# Nanobody substitutions against nitrogen regulatory protein P-II

The target was nitrogen regulatory protein P-II: MKLITAIVKPAKVDDIKDALHEAGVHGMTVSEVRGFGRQKGHKEIYRGAEYTVDFISKARIEVLSDDDSYESILNLIVKTANTGAIGDGKIWVTNVDSVVRVRTGETGKEAL

The starting nanobody, numbered sequentially, was: EVQLVESGGGLVQAGGSLRLSCVASGIISRFRLLAWYRQPPGNERDWVATIVLDFTDYADSVKGRFTVSRDNAKNTLYLQMNSLEPEDTATYYCWDKKYDIWGQGTLVTVSS

The predicted pose of the binder on its target:
Amino acid sequence: MKLITAIVKPAKVDDIKDALHEAGVHGMTVSEVRGFGRQKGHKEIYRGAEYTVDFISKARIEVLSDDDSYESILNLIVKTANTGAIGDGKIWVTNVDSVVRVRTGETGKEAL
Amino acid sequence: EVQLVESGGGLVQAGGSLRLSCVASGIISRFRLLAWYRQPPGNERDWVATIVLDFTDYADSVKGRFTVSRDNAKNTLYLQMNSLEPEDTATYYCWDKKYDIWGQGTLVTVSS
């Protein structure tokens, strides 16, 4: 079992949702986060000096997958999130030892 | 609802080639995650290959020998199998992740 975590531009969330749904991924969660990286923030002035605010709003998407499908799902998210510009984000994959569907108690692949 | 029908299985000598087809009864989006699995005699189903958009992924045992593809105009998924080995003997199934639907399977037997 794998957990795919993606930090993407908020404007891409609906496109990613639609692509994942059409691929057969029926569960994802989204949270609002703030991040910094290579993107320059907006400038602010304090006592005559300029400084850059580094944090900007991002979306965190989380998707559970089996071992057979996760790389294809990861690639689909990458393709859909990509604009070519700075700030497109990052995706990483972590191993998950157990998954349980809360409603039914189903485990593993059956819980997805 | 989609139904899947595999074809193209048969008897082939080791080193030979076969091309399997999986025809869907309805239109399948190119965003749909589709896969080939195989079930050797007396064993469980093993993952073989996955396709979504232009992304393909393969089990280590078939990399370089098998190629998955699709023809969206014909709603057909293909598996080109080259350099076949006796260990490739199995019933081959196509799978649609969105509906968790399997075809009936097509038998491939690789002799000597």

All structures and binding outcomes were computed predictions, and none was measured experimentally.

## Ser29→Gln/Thr50→Asn

The starting design served as the first template. Its Ser29, in CDR1, rested against target Glu22, while Thr50, in CDR2, grazed target Asp68 and Ser72. Ser29→Gln/Thr50→Asn pushed predicted binding sharply downward, and the template was kept. The variant could not be placed reliably on the target. Either larger amide may have crowded its site.

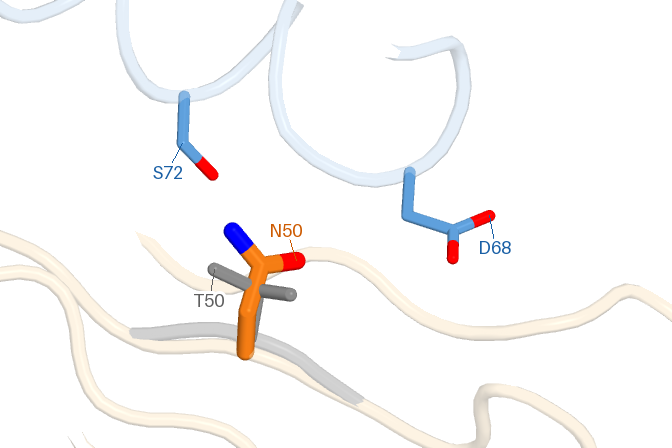
Thr50→Asn near target Asp68 and Ser72, with the old side chain in gray, the new one in orange and target residues in blue. The close-ups each come from a single predicted structure, whose polar contacts are dashed; the discussion ignores those that don't recur across predictions.

## Asp57→Tyr

Asp57, in CDR2, lay close to the like charge of target Glu71. Asp57→Tyr was likely a setback and was not retained. Its binding geometry was uncertain. Tyrosine removed the charge, but its ring may have been too bulky beside the target helix.

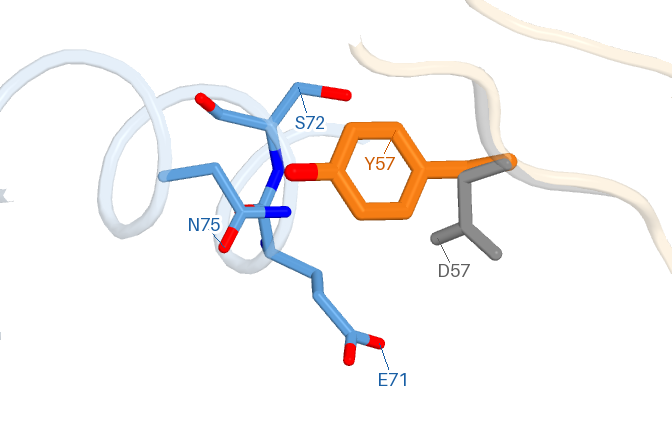
Asp57→Tyr beside target Glu71, Ser72 and Asn75.

## Asp57→Asn

Asp57→Asn replaced the same carboxylate near target Glu71 with a neutral amide of similar size. The substitution was expected to weaken the complex greatly, and Asp57 stayed. No dependable model of the complex emerged to explain the loss, but removing the charge was evidently insufficient by itself.

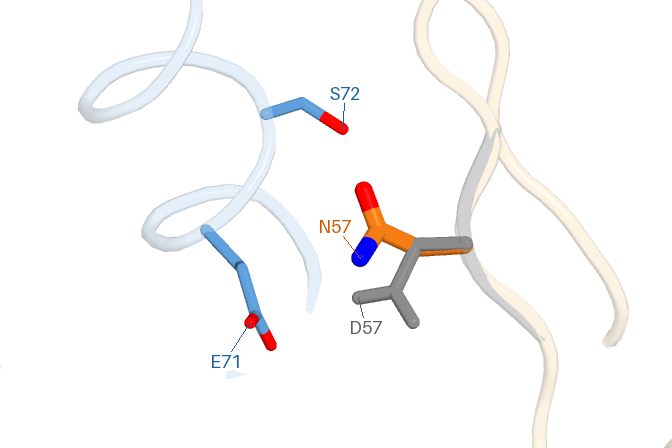
Asp57→Asn with target Glu71 and Ser72.

## Phe55→Trp/Asp57→Ser

Phe55, in CDR2, lay against target Asn75 and Lys79, with Asp57 still near target Glu71. Predicted affinity after Phe55→Trp/Asp57→Ser stood far below that of the template, which was retained. The variant's position on the target was unresolved. The larger indole may have fitted poorly against the helix, although the two substitutions were not separated.

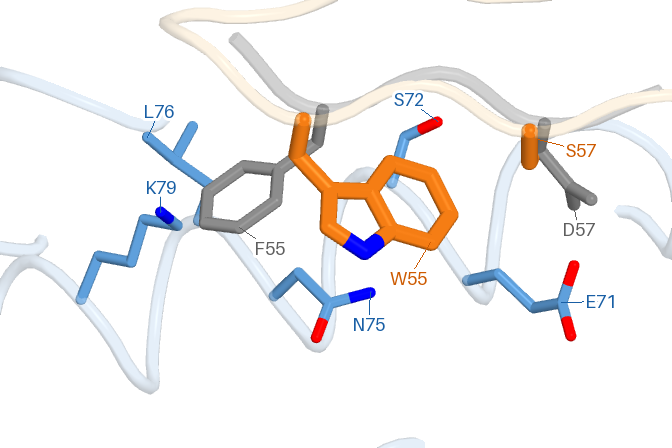
Phe55→Trp/Asp57→Ser along target Glu71, Ser72, Asn75, Leu76 and Lys79.

## Arg32→Leu/Val52→Gln

Arg32, in CDR1, formed a salt bridge with target Glu22 and a hydrogen bond to its backbone. Val52, in CDR2, contacted target Ser72 and Leu76. For Arg32→Leu/Val52→Gln, the computed result was a large loss in binding, and the pair was discarded. No trustworthy arrangement was found. Leucine could not supply arginine's polar interactions, and glutamine brought a polar group toward a hydrophobic target residue, so either could have been responsible.

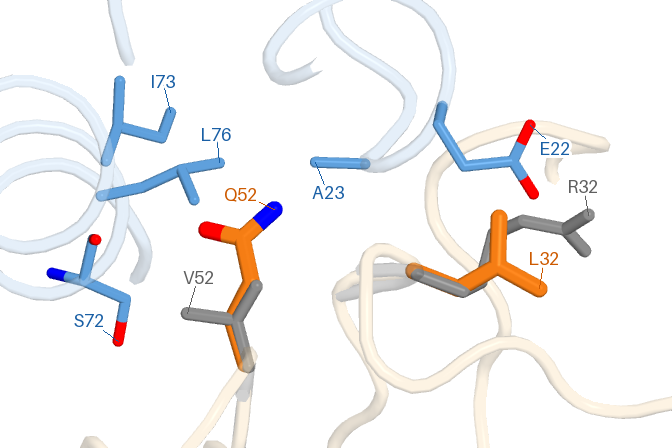
Arg32→Leu/Val52→Gln near target Glu22, Ala23, Ser72 and Leu76.

## Leu53→Gly/Lys98→Phe

Leu53, in CDR2, packed against target Leu76. Lys98, in CDR3, formed a salt bridge with target Glu22, touched Gly24 and made a backbone hydrogen bond with His26. Leu53→Gly/Lys98→Phe drove modelled binding steeply downward, leaving the template unchanged. The complex was poorly defined. Removing both a hydrophobic side chain and a complementary charge plausibly weakened separate parts of the interface.

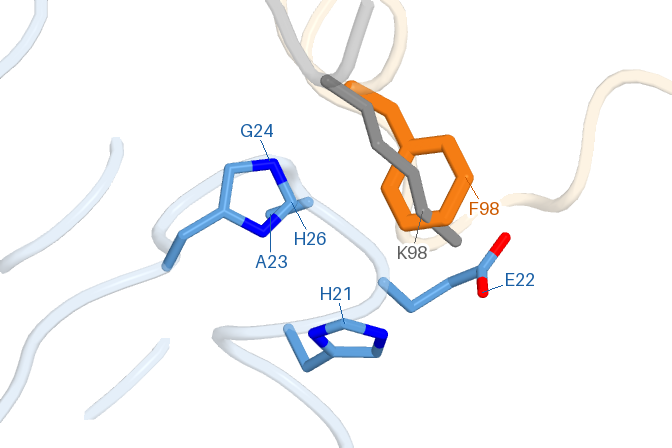
Lys98→Phe near target Glu22, Gly24 and His26.

## Val52→Asn/Phe55→Ile

Both positions faced one target helix, Val52 at Ser72 and Leu76, and Phe55 at Asn75 and Lys79. Val52→Asn/Phe55→Ile was likely a major setback and was dropped. It yielded no reliable binding mode. A polar amide at 52 had again accompanied a loss, suggesting a preference for nonpolar contact there, though the β-branched Ile55 could also have contributed.

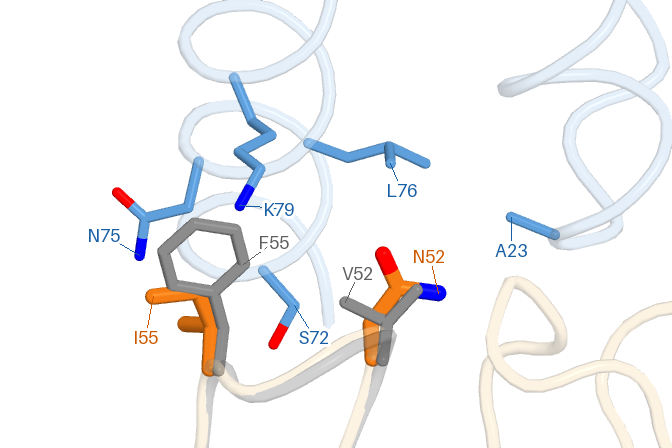
Val52→Asn/Phe55→Ile facing target Ser72, Asn75, Leu76 and Lys79.

## Phe31→Trp/Asp57→Ser

Phe31, in CDR1, rested on target Glu22, and Asp57 remained close to target Glu71. Phe31→Trp/Asp57→Ser was expected to strengthen the complex greatly, and this variant became the template.

Trp31 kept the contact with target Glu22 and also reached Ala19 and Leu76, spanning two helices. Ser57 packed against target Glu71 and hydrogen-bonded to Ser72, while Phe55 gained contact with target Leu76. The indole probably covered more nonpolar surface, and the serine replaced a repulsive charge with a hydrogen-bonding group. This step could not apportion the gain, and Ser57 had earlier accompanied a loss when paired with Trp55.

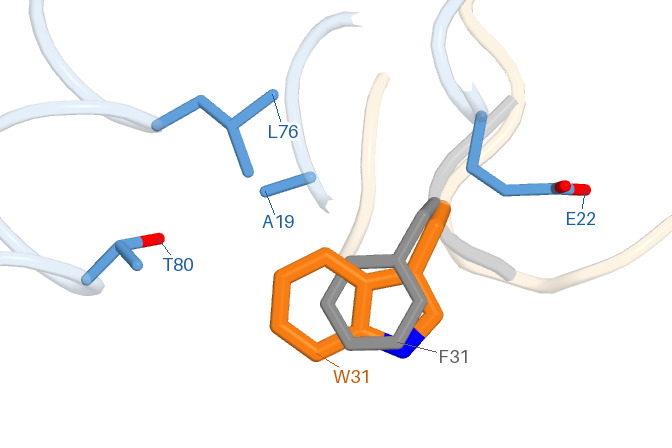
Phe31→Trp among target Ala19, Glu22, Leu76 and Thr80.

## Phe55→Leu

In the new template, Phe55 touched target Asn75, Leu76 and Lys79. Predicted affinity after Phe55→Leu stood above that of the template, and the substitution was carried forward.

Leu55 contacted the same residues. Nearby, binder Asp54 gained a salt bridge with target Lys79, and Thr50 settled against target Ser72 as Val52 lost that contact. The smaller, more flexible side chain may have let CDR2 seat better along the helix.

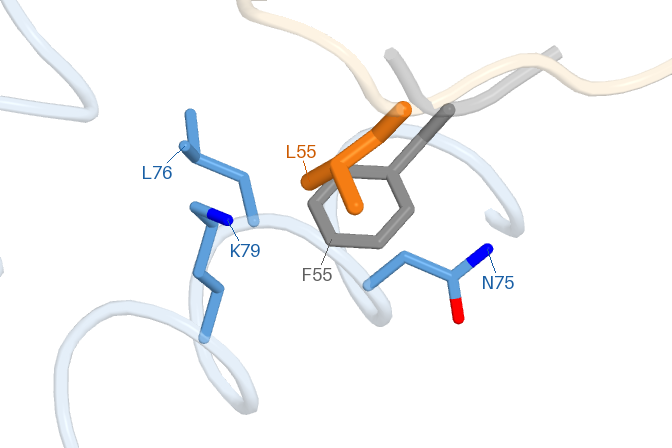
Phe55→Leu against target Asn75, Leu76 and Lys79.

## Thr50→Ser/Ser57→Ala

Thr50 now packed against target Ser72, to which Ser57 was hydrogen-bonded. Modelling of Thr50→Ser/Ser57→Ala returned a large loss in binding relative to the template, which was kept. The variant had no well-defined placement. Alanine lacked the hydroxyl for the hydrogen bond and serine offered less packing surface at 50, so both substitutions may have loosened the hold on target Ser72.

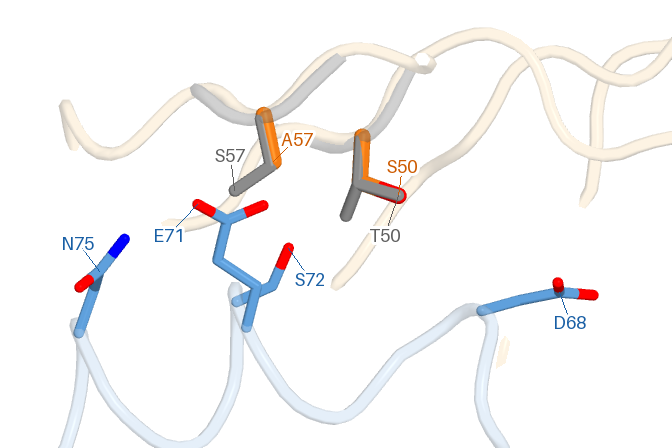
Thr50→Ser/Ser57→Ala near target Asp68, Glu71, Ser72 and Asn75.

## Thr50→Ser/Ser57→Thr

This step altered the same two neighbors of target Ser72, the packed Thr50 and the hydrogen-bonded Ser57. Thr50→Ser/Ser57→Thr moved predicted binding upward, and the variant became the template.

Ser50 only brushed target Asp68 and Ser72. Thr57 preserved the hydrogen bond to Ser72 and packed against target Glu71, while binder Leu33 gained contact with Ser72. Because the preceding variant also carried Ser50, the difference between the two lay at position 57. Threonine probably outperformed alanine by combining a hydroxyl with a methyl group for packing. Whether Ser50 itself helped was unknown.

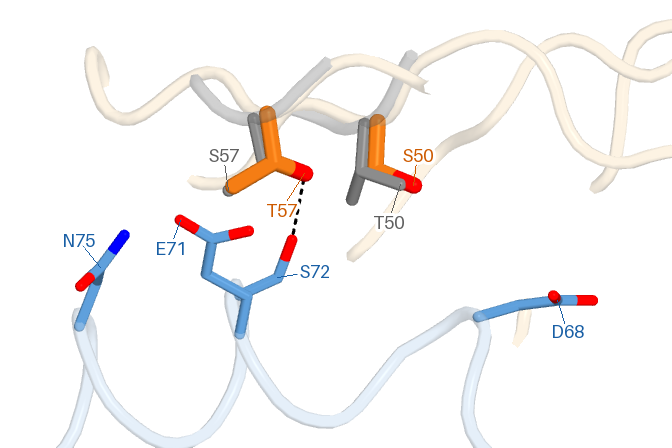
Thr50→Ser/Ser57→Thr near target Asp68, Glu71, Ser72 and Asn75.

## Leu53→Pro

Leu53 lay against target Leu76 and Lys79. Leu53→Pro was likely a severe setback and was not adopted.

Pro53 made a backbone hydrogen bond with target Lys79 but lacked leucine's packing. Val52 also lost contact with target Leu76, and Trp31 lost a backbone hydrogen bond that it made with target Ala23 in the template. Proline's short, constrained ring probably gave up hydrophobic contact and reshaped CDR2, with effects reaching CDR1.

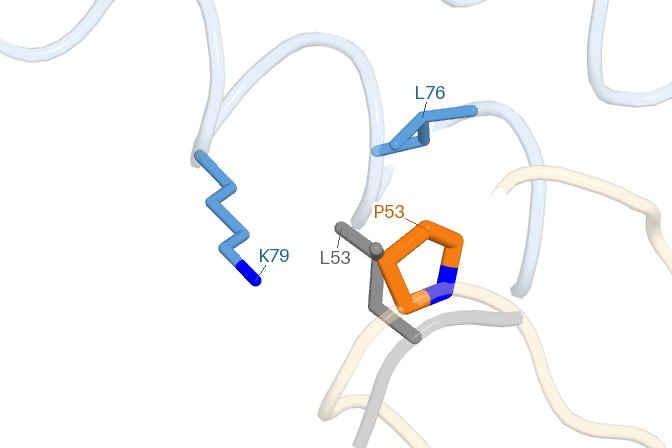
Leu53→Pro beside target Leu76 and Lys79.

## Ser29→Tyr/Leu33→Val

Ser29 by now made only marginal contact with target Glu22. Leu33, also in CDR1, packed against target Ala23 and Ser72 and shared a backbone-to-backbone hydrogen bond with Ala23. Ser29→Tyr/Leu33→Val was expected to weaken the complex substantially, so the template stood. No credible geometry was obtained. Valine may have been too short to span both helices, or tyrosine too large for its site.

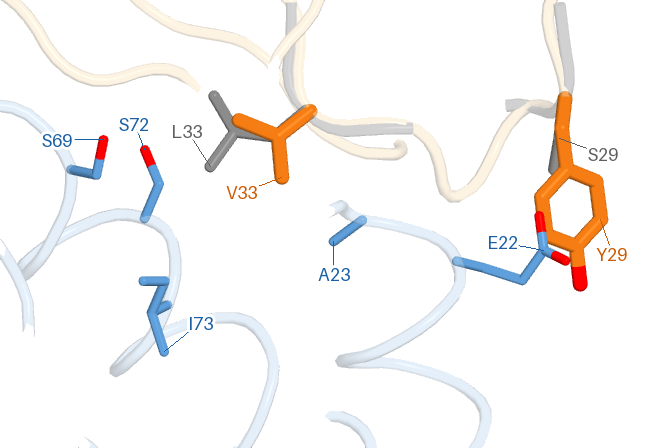
Ser29→Tyr/Leu33→Val near target Glu22, Ala23 and Ser72.

## Leu53→Val/Asp54→Ser

Leu53 contacted target Leu76 and Lys79, and Asp54 formed the salt bridge with Lys79. Computed affinity after Leu53→Val/Asp54→Ser stood far below that of the template, and neither substitution was kept. The variant's orientation was uncertain. Shortening residue 53 probably reduced packing, consistent with the glycine and proline variants, but the loss of charge at 54 could equally have mattered.

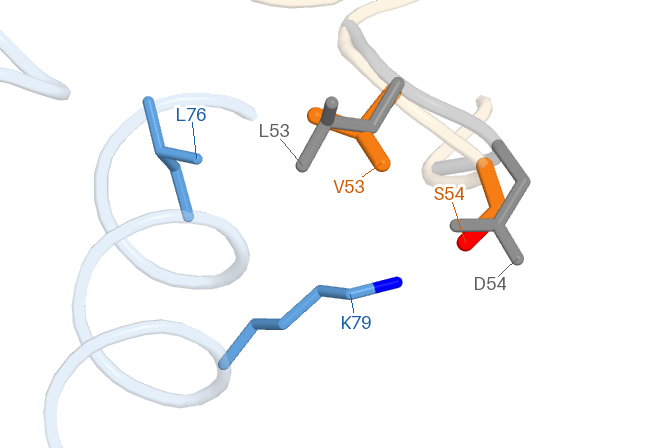
Leu53→Val/Asp54→Ser with target Leu76 and Lys79.

## Trp31→Phe

Trp31 touched target Ala19, Glu22 and Leu76, and its backbone hydrogen-bonded to that of Ala23. For Trp31→Phe, which restored the starting residue, the predicted result was a large loss in binding, and Trp31 was retained. The complex could no longer be modelled with confidence. This single substitution showed that the template depended on tryptophan, probably because the smaller phenyl ring could not bridge the two helices as well.

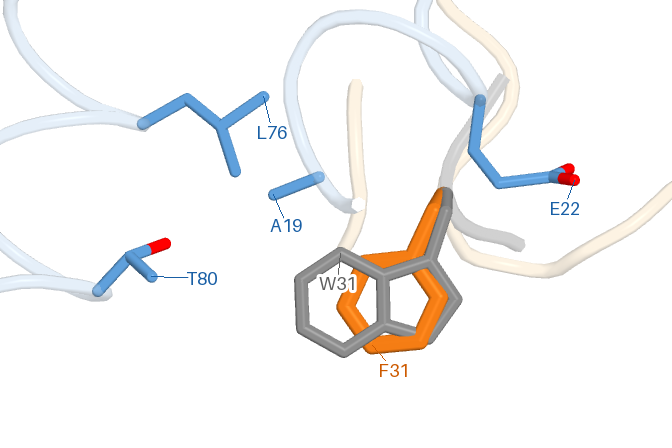
Trp31→Phe among target Ala19, Glu22, Leu76 and Thr80.

## Arg32→Glu/Leu33→Ile

Arg32 hydrogen-bonded to the backbone of target Glu22, while Leu33 held its contacts with target Ala23 and Ser72. Arg32→Glu/Leu33→Ile sent predicted binding sharply downward, and the template was unchanged. No reliable placement resulted. Glutamate may have been repelled by target Glu22, and isoleucine, β-branched like the valine tried earlier, may have fitted poorly at 33.

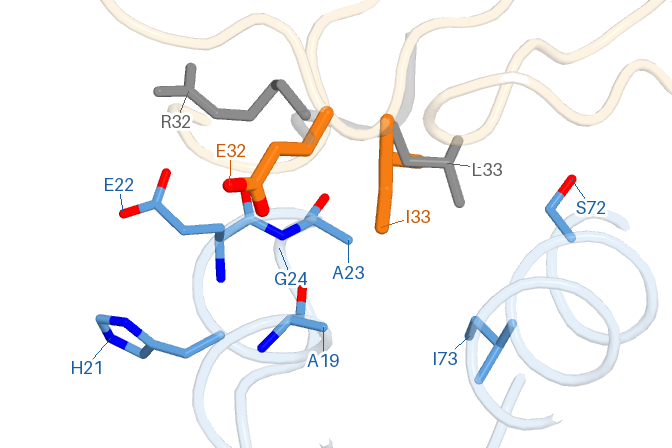
Arg32→Glu/Leu33→Ile near target Glu22, Ala23 and Ser72.

## The best design and the target's preferences

The best design carried Phe31→Trp/Thr50→Ser/Phe55→Leu/Asp57→Thr. It had a confidently modelled interface and was predicted to bind far better than the starting nanobody.

Its sequence was: EVQLVESGGGLVQAGGSLRLSCVASGIISRWRLLAWYRQPPGNERDWVASIVLDLTTYADSVKGRFTVSRDNAKNTLYLQMNSLEPEDTATYYCWDKKYDIWGQGTLVTVSS

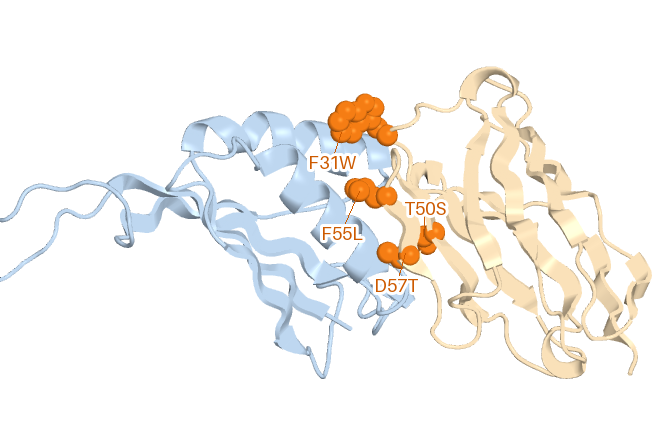
The whole final complex, with the target in pale blue, the binder in pale orange and side chains that differ from the start as orange spheres.

The predictions favored nonpolar coverage of two target helices, around Ala19, Ala23 and Leu76. Single substitutions supported tryptophan over phenylalanine at binder position 31, leucine over proline at 53 and leucine over phenylalanine at 55. Leu33 and Val52 completed this surface, although they were changed only in pairs. At 57, a small hydroxyl-bearing residue able to hydrogen-bond with target Ser72 was favored, with threonine in the best design.

Polar contacts bordered this surface. Binder Asp54 paired with target Lys79, Lys98 paired with target Glu22, and Arg32 bonded to the Glu22 backbone. Framework Tyr37 and Trp47 met target Asp68, and Lys97 rested on the target loop at Gly24 and Val25, but these three positions were never varied.

The predictions argued against shrinking Trp31 or placing proline at 53, and against tyrosine, asparagine or alanine at 57. Less certainly, because the substitutions were paired, they disfavored larger residues at 29, β-branched residues at 33, polar amides at 52, and removal or reversal of the charges at 32, 54 and 98.